Minibinder design against a DUF664 domain-containing protein

The target is a DUF664 domain-containing protein from a Chloroflexota bacterium.

Target sequence: MRRKDLETLFDFSYWMKDRILDRAGRLTGAEFTVPSALTTRDLRGTLVHALDVELSWRARLQRRPEAVWKKALPVTDYPSVAALAEHWRRDEAEMRAWLASLDDDLLAREFDLMASAATATPEERYPLWYYVLHIHTHTQQQLSDAAVLLTRMGQSPGNVEFLDYADAARARAAGRT

Starting binder sequence: MTYAEEAIELVRVAAYSEDEMEMFDNAEDFTDFAKRTGNPVALEMLEYVDDIFDQSIDFYMKSKMLRRLVVYFER

All structures and binding effects described here are computed predictions, not measurements.

The first variant combines D54G and S56P, at the end of the binder's third helix and in the following loop. Binder Asp54 forms a salt bridge with target Lys71, while binder Ser56 hydrogen bonds to the target's Asp52, Ser56 and Lys70 and rests against its Ala72. The modelled interface improves, and both changes are carried forward. Gly54 only grazes target Ala72, but Pro56 nestles against the target's Asp52, Ser56, Lys70, Lys71 and Ala72, keeping a backbone hydrogen bond to that serine. Binder Asp58 stops packing against target Trp57. A stiffer, snugger loop may outweigh the lost polar contacts, though this variant cannot separate the two changes.

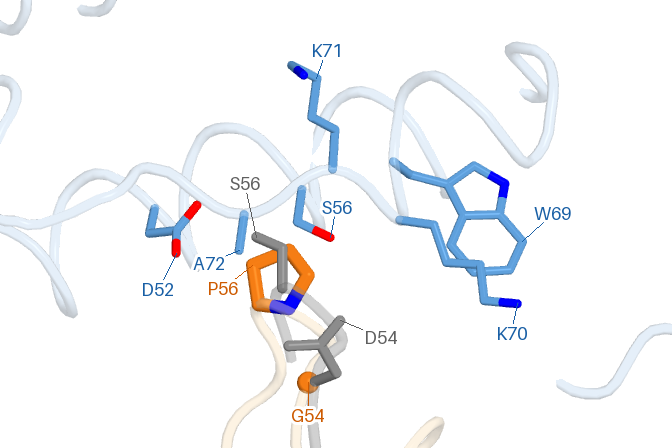
D54G and S56P near target Asp52, Ser56 and Lys70 to Ala72, with old side chains gray, new ones orange and target residues blue. Dashes in these pictures mark polar contacts in a single prediction; the description keeps to bonds found in a majority of the models.

Next come D58S and Y60E. Binder Asp58, in the same loop, lies against target Val53, His134 and His138 and hydrogen bonds to Trp57 and His134; binder Tyr60, in the fourth helix, just brushes target Tyr126 and His134. The modelled interface deteriorates sharply, and the pair is dropped. No reliable pose emerges. Losing the well-connected aspartate is a plausible cause, but the new charge at position 60 could also contribute.

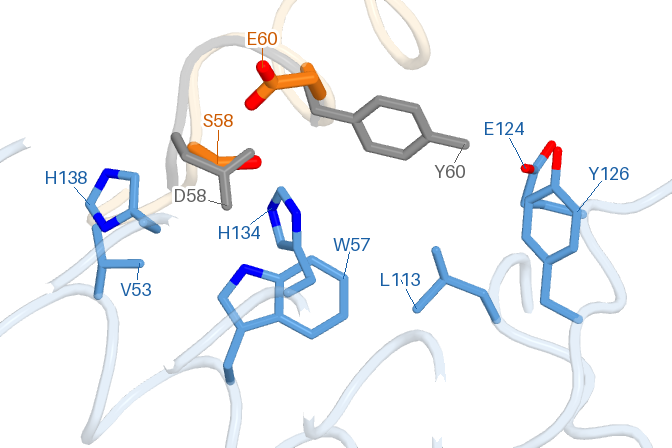
D58S and Y60E overlaid on the earlier pose, near target Trp57, Tyr126, His134 and His138.

Q55N shortens a binder loop glutamine that leans on target Lys70. The result is a large deterioration of the modelled interface, with no dependable placement of the binder. Asparagine keeps the amide but has one less methylene, so it may fall short of the lysine or favor a different loop shape.

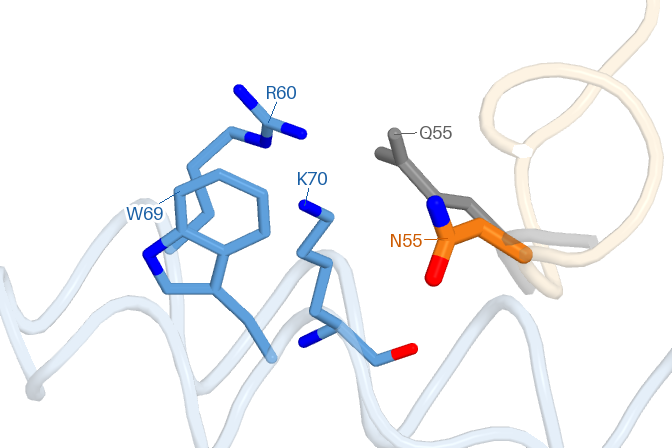
Q55N overlaid on the earlier pose, near target Trp69 and Lys70.

F24L and K64V alter separate parts of the binder. Phe24, in the second helix, contacts target Thr40, and Lys64, in the fourth, lies along target Glu124 and forms a salt bridge with it. Together they make the modelled interface deteriorate badly, leaving the pose uncertain. Leucine offers less surface than an aromatic ring, and valine cannot pair with a carboxylate, so either could be responsible.

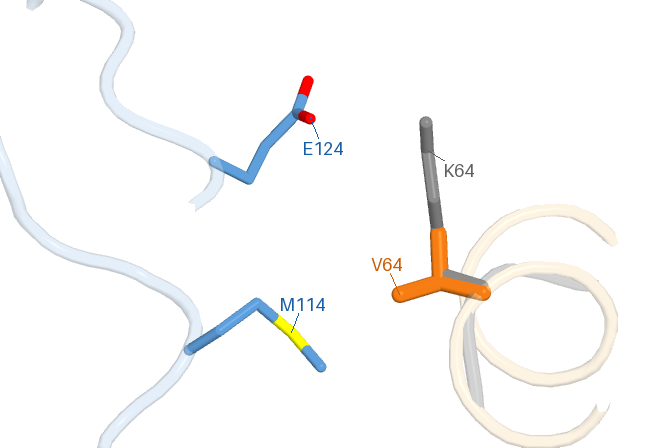
K64V overlaid on the earlier pose, near target Met114 and Glu124.

M21Q replaces another second-helix binder residue that sits against target Thr40. The modelled interface deteriorates greatly, and no trustworthy complex is predicted. Glutamine is about as long as methionine but polar, which suggests that this spot prefers a nonpolar side chain.

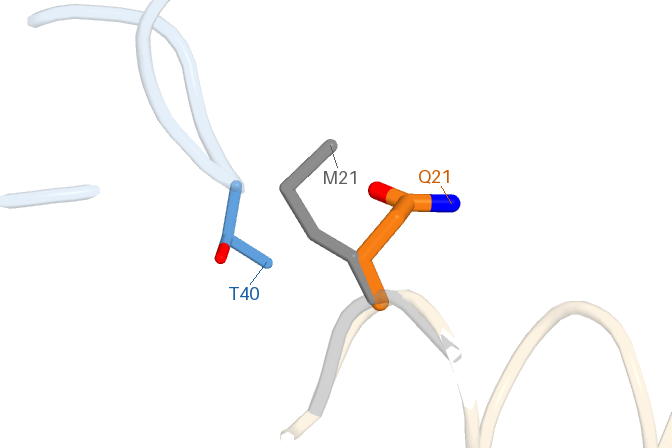
M21Q overlaid on the earlier pose, beside target Thr40.

I57L changes a binder loop residue in only faint contact with target His49, Val53 and Arg60. Here the modelled interface improves, making this the best design so far. Leu57 touches the same residues just as lightly, while binder Met65 now reaches target Met114. Moving the side-chain branch away from the backbone may ease the loop's conformation, but the local contacts do not explain the gain.

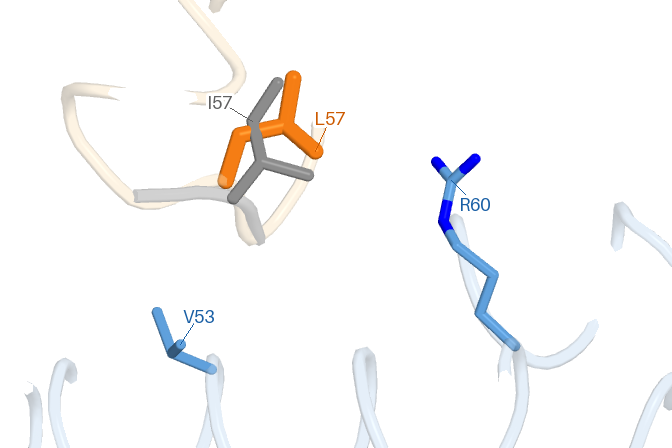
I57L beside target Val53 and Arg60.

Q55N is then tried with Leu57 in place, binder Gln55 still resting on target Lys70. The modelled interface again deteriorates steeply, and the binder has no clear pose. The apparent need for glutamine's extra length holds with either isoleucine or leucine nearby.

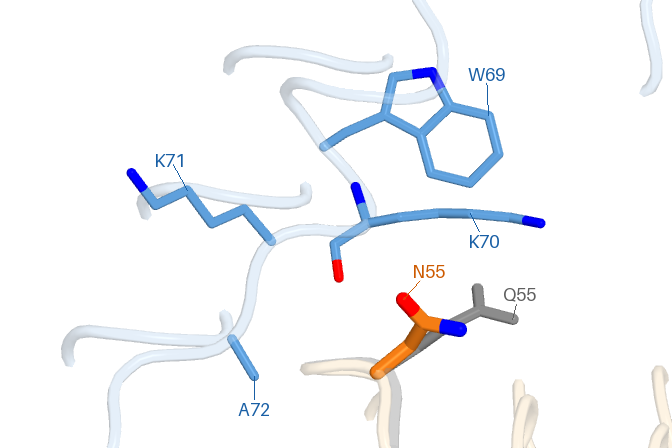
Q55N overlaid on the earlier pose, near target Trp69 to Ala72.

E18P falls in the loop before the binder's second helix, where Glu18 has no lasting contact with the target. With this change the modelled interface improves, and Pro18 joins the best design so far. The proline also stays clear of the target, but binder Met21 gains a contact with target Thr39, while binder Met65 loses its contact with target Met114. The effect is presumably indirect, with proline restricting the backbone and helping to position the helix that follows.

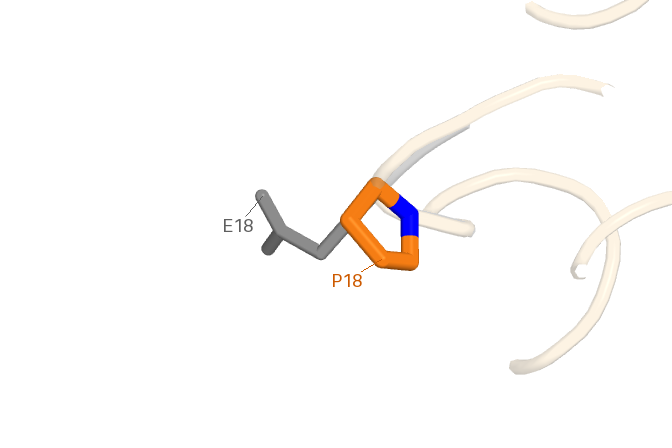
E18P, with no target residue near enough to be drawn.

E20M changes a second-helix binder glutamate that contacts target Thr40 and forms a salt bridge with target Arg41. A large deterioration of the modelled interface follows. Met20 still meets Thr40, but the salt bridge is gone and binder Met21 slips off target Thr39. Nonpolar contact apparently cannot replace the charge pairing.

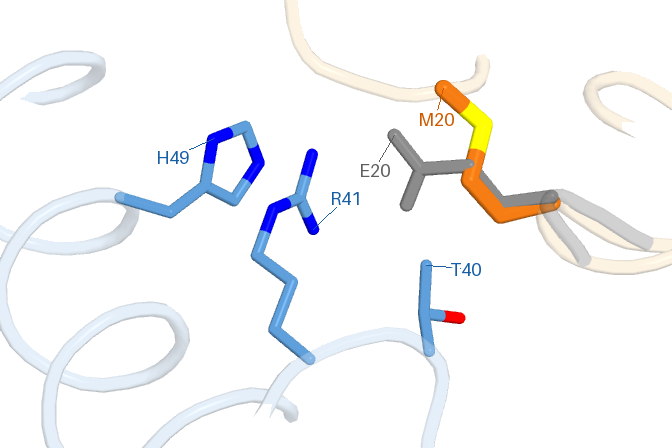
E20M near target Thr40, Arg41 and His49.

E20W puts a bulky aromatic in place of the same glutamate, the partner of target Thr40 and Arg41. The modelled interface deteriorates severely. Trp20 touches Thr40 but makes no salt bridge; binder Met21 loses target Thr39 and Thr40, and binder Phe24 loses Thr40 too. The missing charge is the likely common cause, and the large ring may also push its neighbors away.

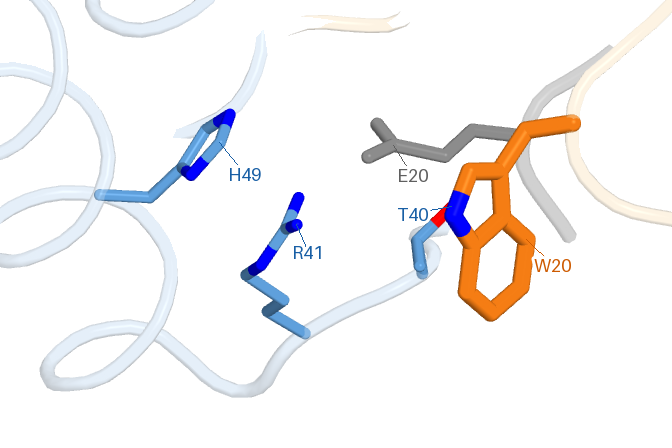
E20W near target Thr40, Arg41 and His49.

In M61K, the residue replaced is a methionine in the binder's fourth helix that packs against target Trp57 and Leu113. The modelled interface deteriorates heavily, and the prediction settles on no reliable arrangement. Lysine is similarly long and flexible, but its charge is probably costly to bury against these hydrophobic residues.

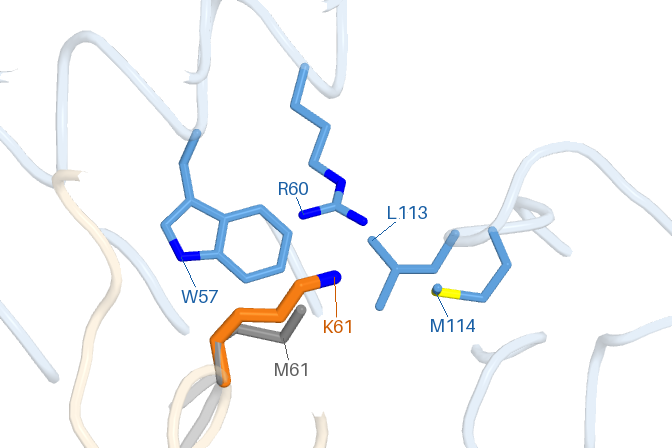
M61K overlaid on the earlier pose, near target Trp57, Arg60, Leu113 and Met114.

D58E lengthens the binder aspartate that hydrogen bonds to target Trp57 and His134 and sits against Val53 and His138. This causes the modelled interface to deteriorate sharply, with no credible pose. The charge is unchanged, so geometry probably matters: an extra methylene could carry the carboxylate past its hydrogen-bond partners.

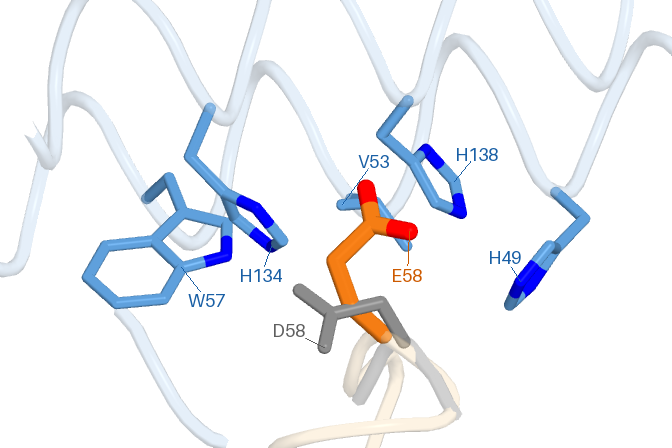
D58E overlaid on the earlier pose, near target Val53, Trp57, His134 and His138.

Another variant pairs E20M with L57I. Binder Glu20 contacts target Thr40 and pairs with Arg41, while binder Leu57 skims target His49 and Val53. The modelled interface deteriorates by a wide margin, and the binder's position is unresolved. E20M alone already does great harm, so the share due to restoring isoleucine is unknown.

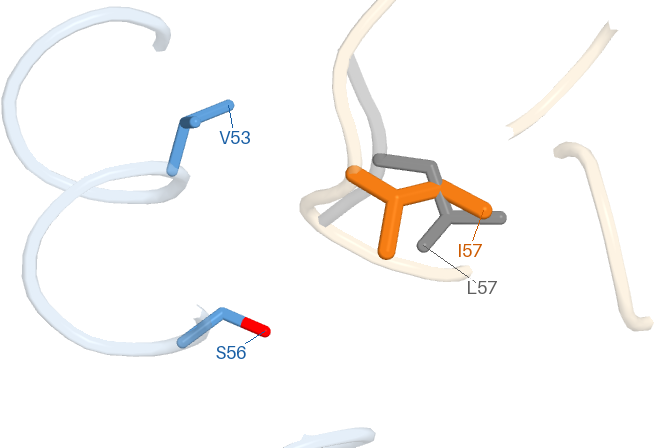
L57I overlaid on the earlier pose, near target Val53 and Ser56.

P56S returns the binder's loop proline, which fits against the target's Asp52, Ser56 and Lys70 to Ala72, to the starting serine. The modelled interface deteriorates greatly. The serine regains its hydrogen bonds to the target's Asp52, Ser56 and Lys70, and binder Gly54 adds a backbone hydrogen bond to target Ala72, but binder Asp58 no longer packs against target His134. With Gly54 present, proline's rigidity and fit seem worth more than the added hydrogen bonds.

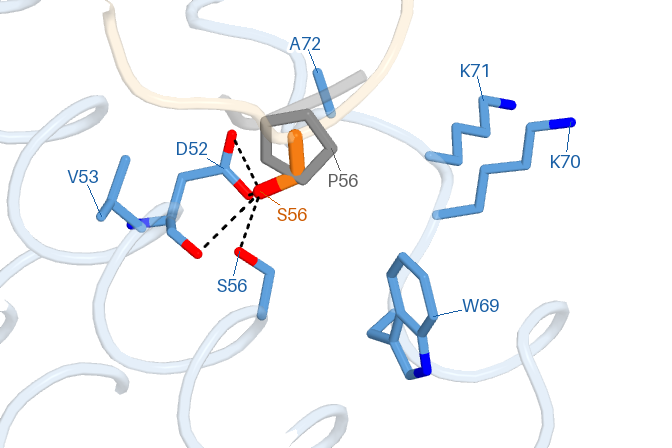
P56S near target Asp52, Ser56 and Lys70 to Ala72.

D58T puts a neutral, branched side chain where binder Asp58 hydrogen bonds to target Trp57 and His134. The modelled interface deteriorates, though less than with glutamate. Thr58 lies against target Trp57, His134 and His138 and keeps the bond to His134, but loses the bond to Trp57 and the contact with Val53. Threonine seems compact enough for the site, yet its hydroxyl only partly stands in for a carboxylate.

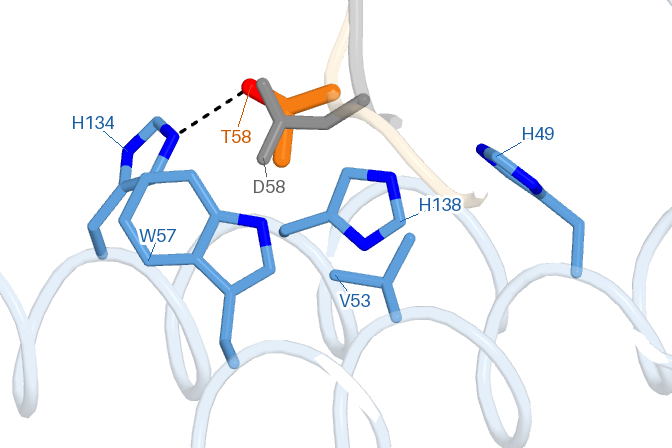
D58T near target Val53, Trp57, His134 and His138.

P56L swaps binder Pro56, seated among the target's Asp52, Ser56 and Lys70 to Ala72, for a larger hydrophobic residue. The modelled interface deteriorates drastically, and no convincing pose remains. Like serine, leucine lacks the ring that restrains the backbone, so nonpolar character alone appears insufficient; it may also be too bulky.

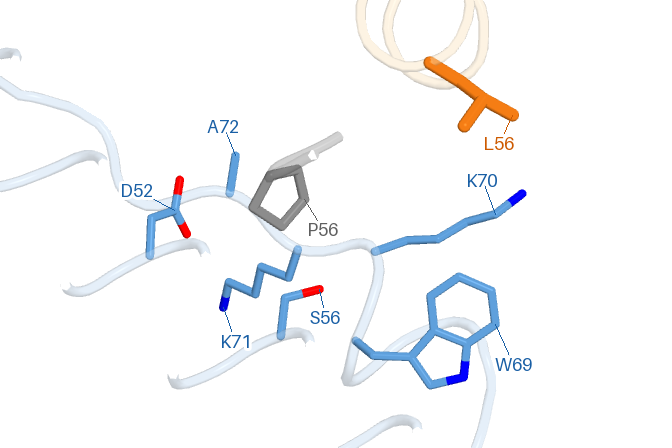
P56L overlaid on the earlier pose, near target Asp52, Ser56 and Lys70 to Ala72.

R68I replaces an arginine in the binder's fourth helix that lies on target Met114, hydrogen bonds to the backbone of Thr119 and forms a salt bridge with Glu124. The deterioration of the modelled interface is large, and the binder cannot be placed reliably. Isoleucine is shorter and can make neither polar interaction, which probably explains the loss.

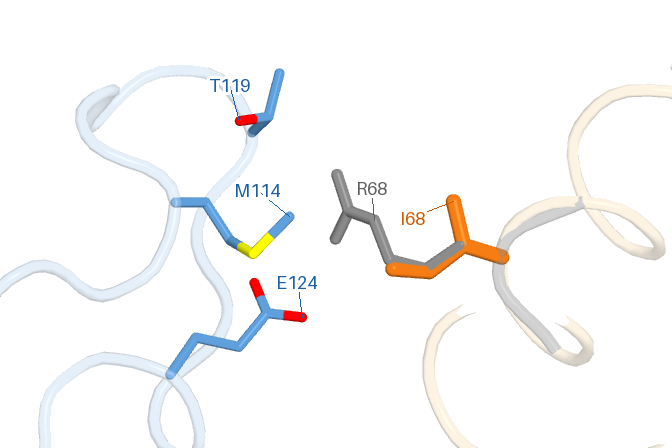
R68I overlaid on the earlier pose, near target Met114, Thr119 and Glu124.

The best design overall carries E18P, D54G, S56P and I57L. Its modelled interface is greatly improved over the start and is predicted with confidence.

Final binder sequence: MTYAEEAIELVRVAAYSPDEMEMFDNAEDFTDFAKRTGNPVALEMLEYVDDIFGQPLDFYMKSKMLRRLVVYFER

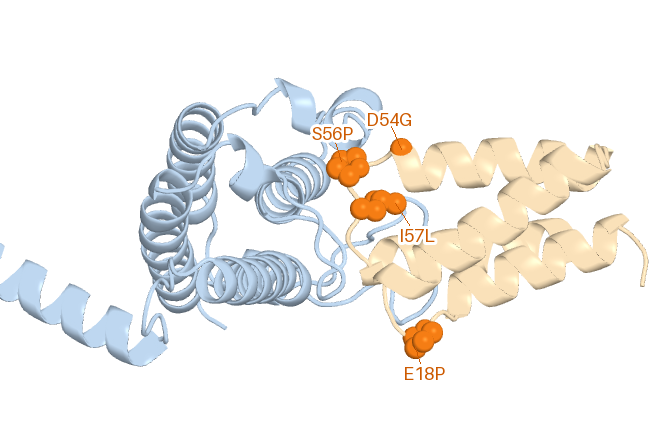
The final complex, with the target pale blue, the binder pale orange and the side chains that differ from the start as orange spheres.

Against this target, the predictions favor a restrained, closely fitting binder loop. They prefer glutamine at binder position 55 against target Lys70, proline at 56 beside target Asp52 and Ser56, leucine at 57, and aspartate at 58 to hydrogen bond with target Trp57 and His134. Glycine at 54 accompanies the proline, but its own contribution is unknown.

Outside that loop, they favor an acidic residue at binder position 20 for target Arg41, methionine at 21 for target Thr39 and Thr40, and proline at 18 leading into that helix. Binder position 61 suits a nonpolar side chain against target Trp57 and Leu113, and position 68 a long, basic one reaching target Thr119 and Glu124. Binder Phe24 and Lys64 are best retained, although they are only changed together, and the salt bridge from binder Asp51 to target Lys70 is untested.

The predictions disfavor trading the salt bridges at binder positions 20 and 68 for hydrophobic bulk, placing polar or charged groups at 21 or 61, and replacing Pro56, even to gain hydrogen bonds. At positions 55 and 58, a difference of a single methylene is enough for a large predicted loss.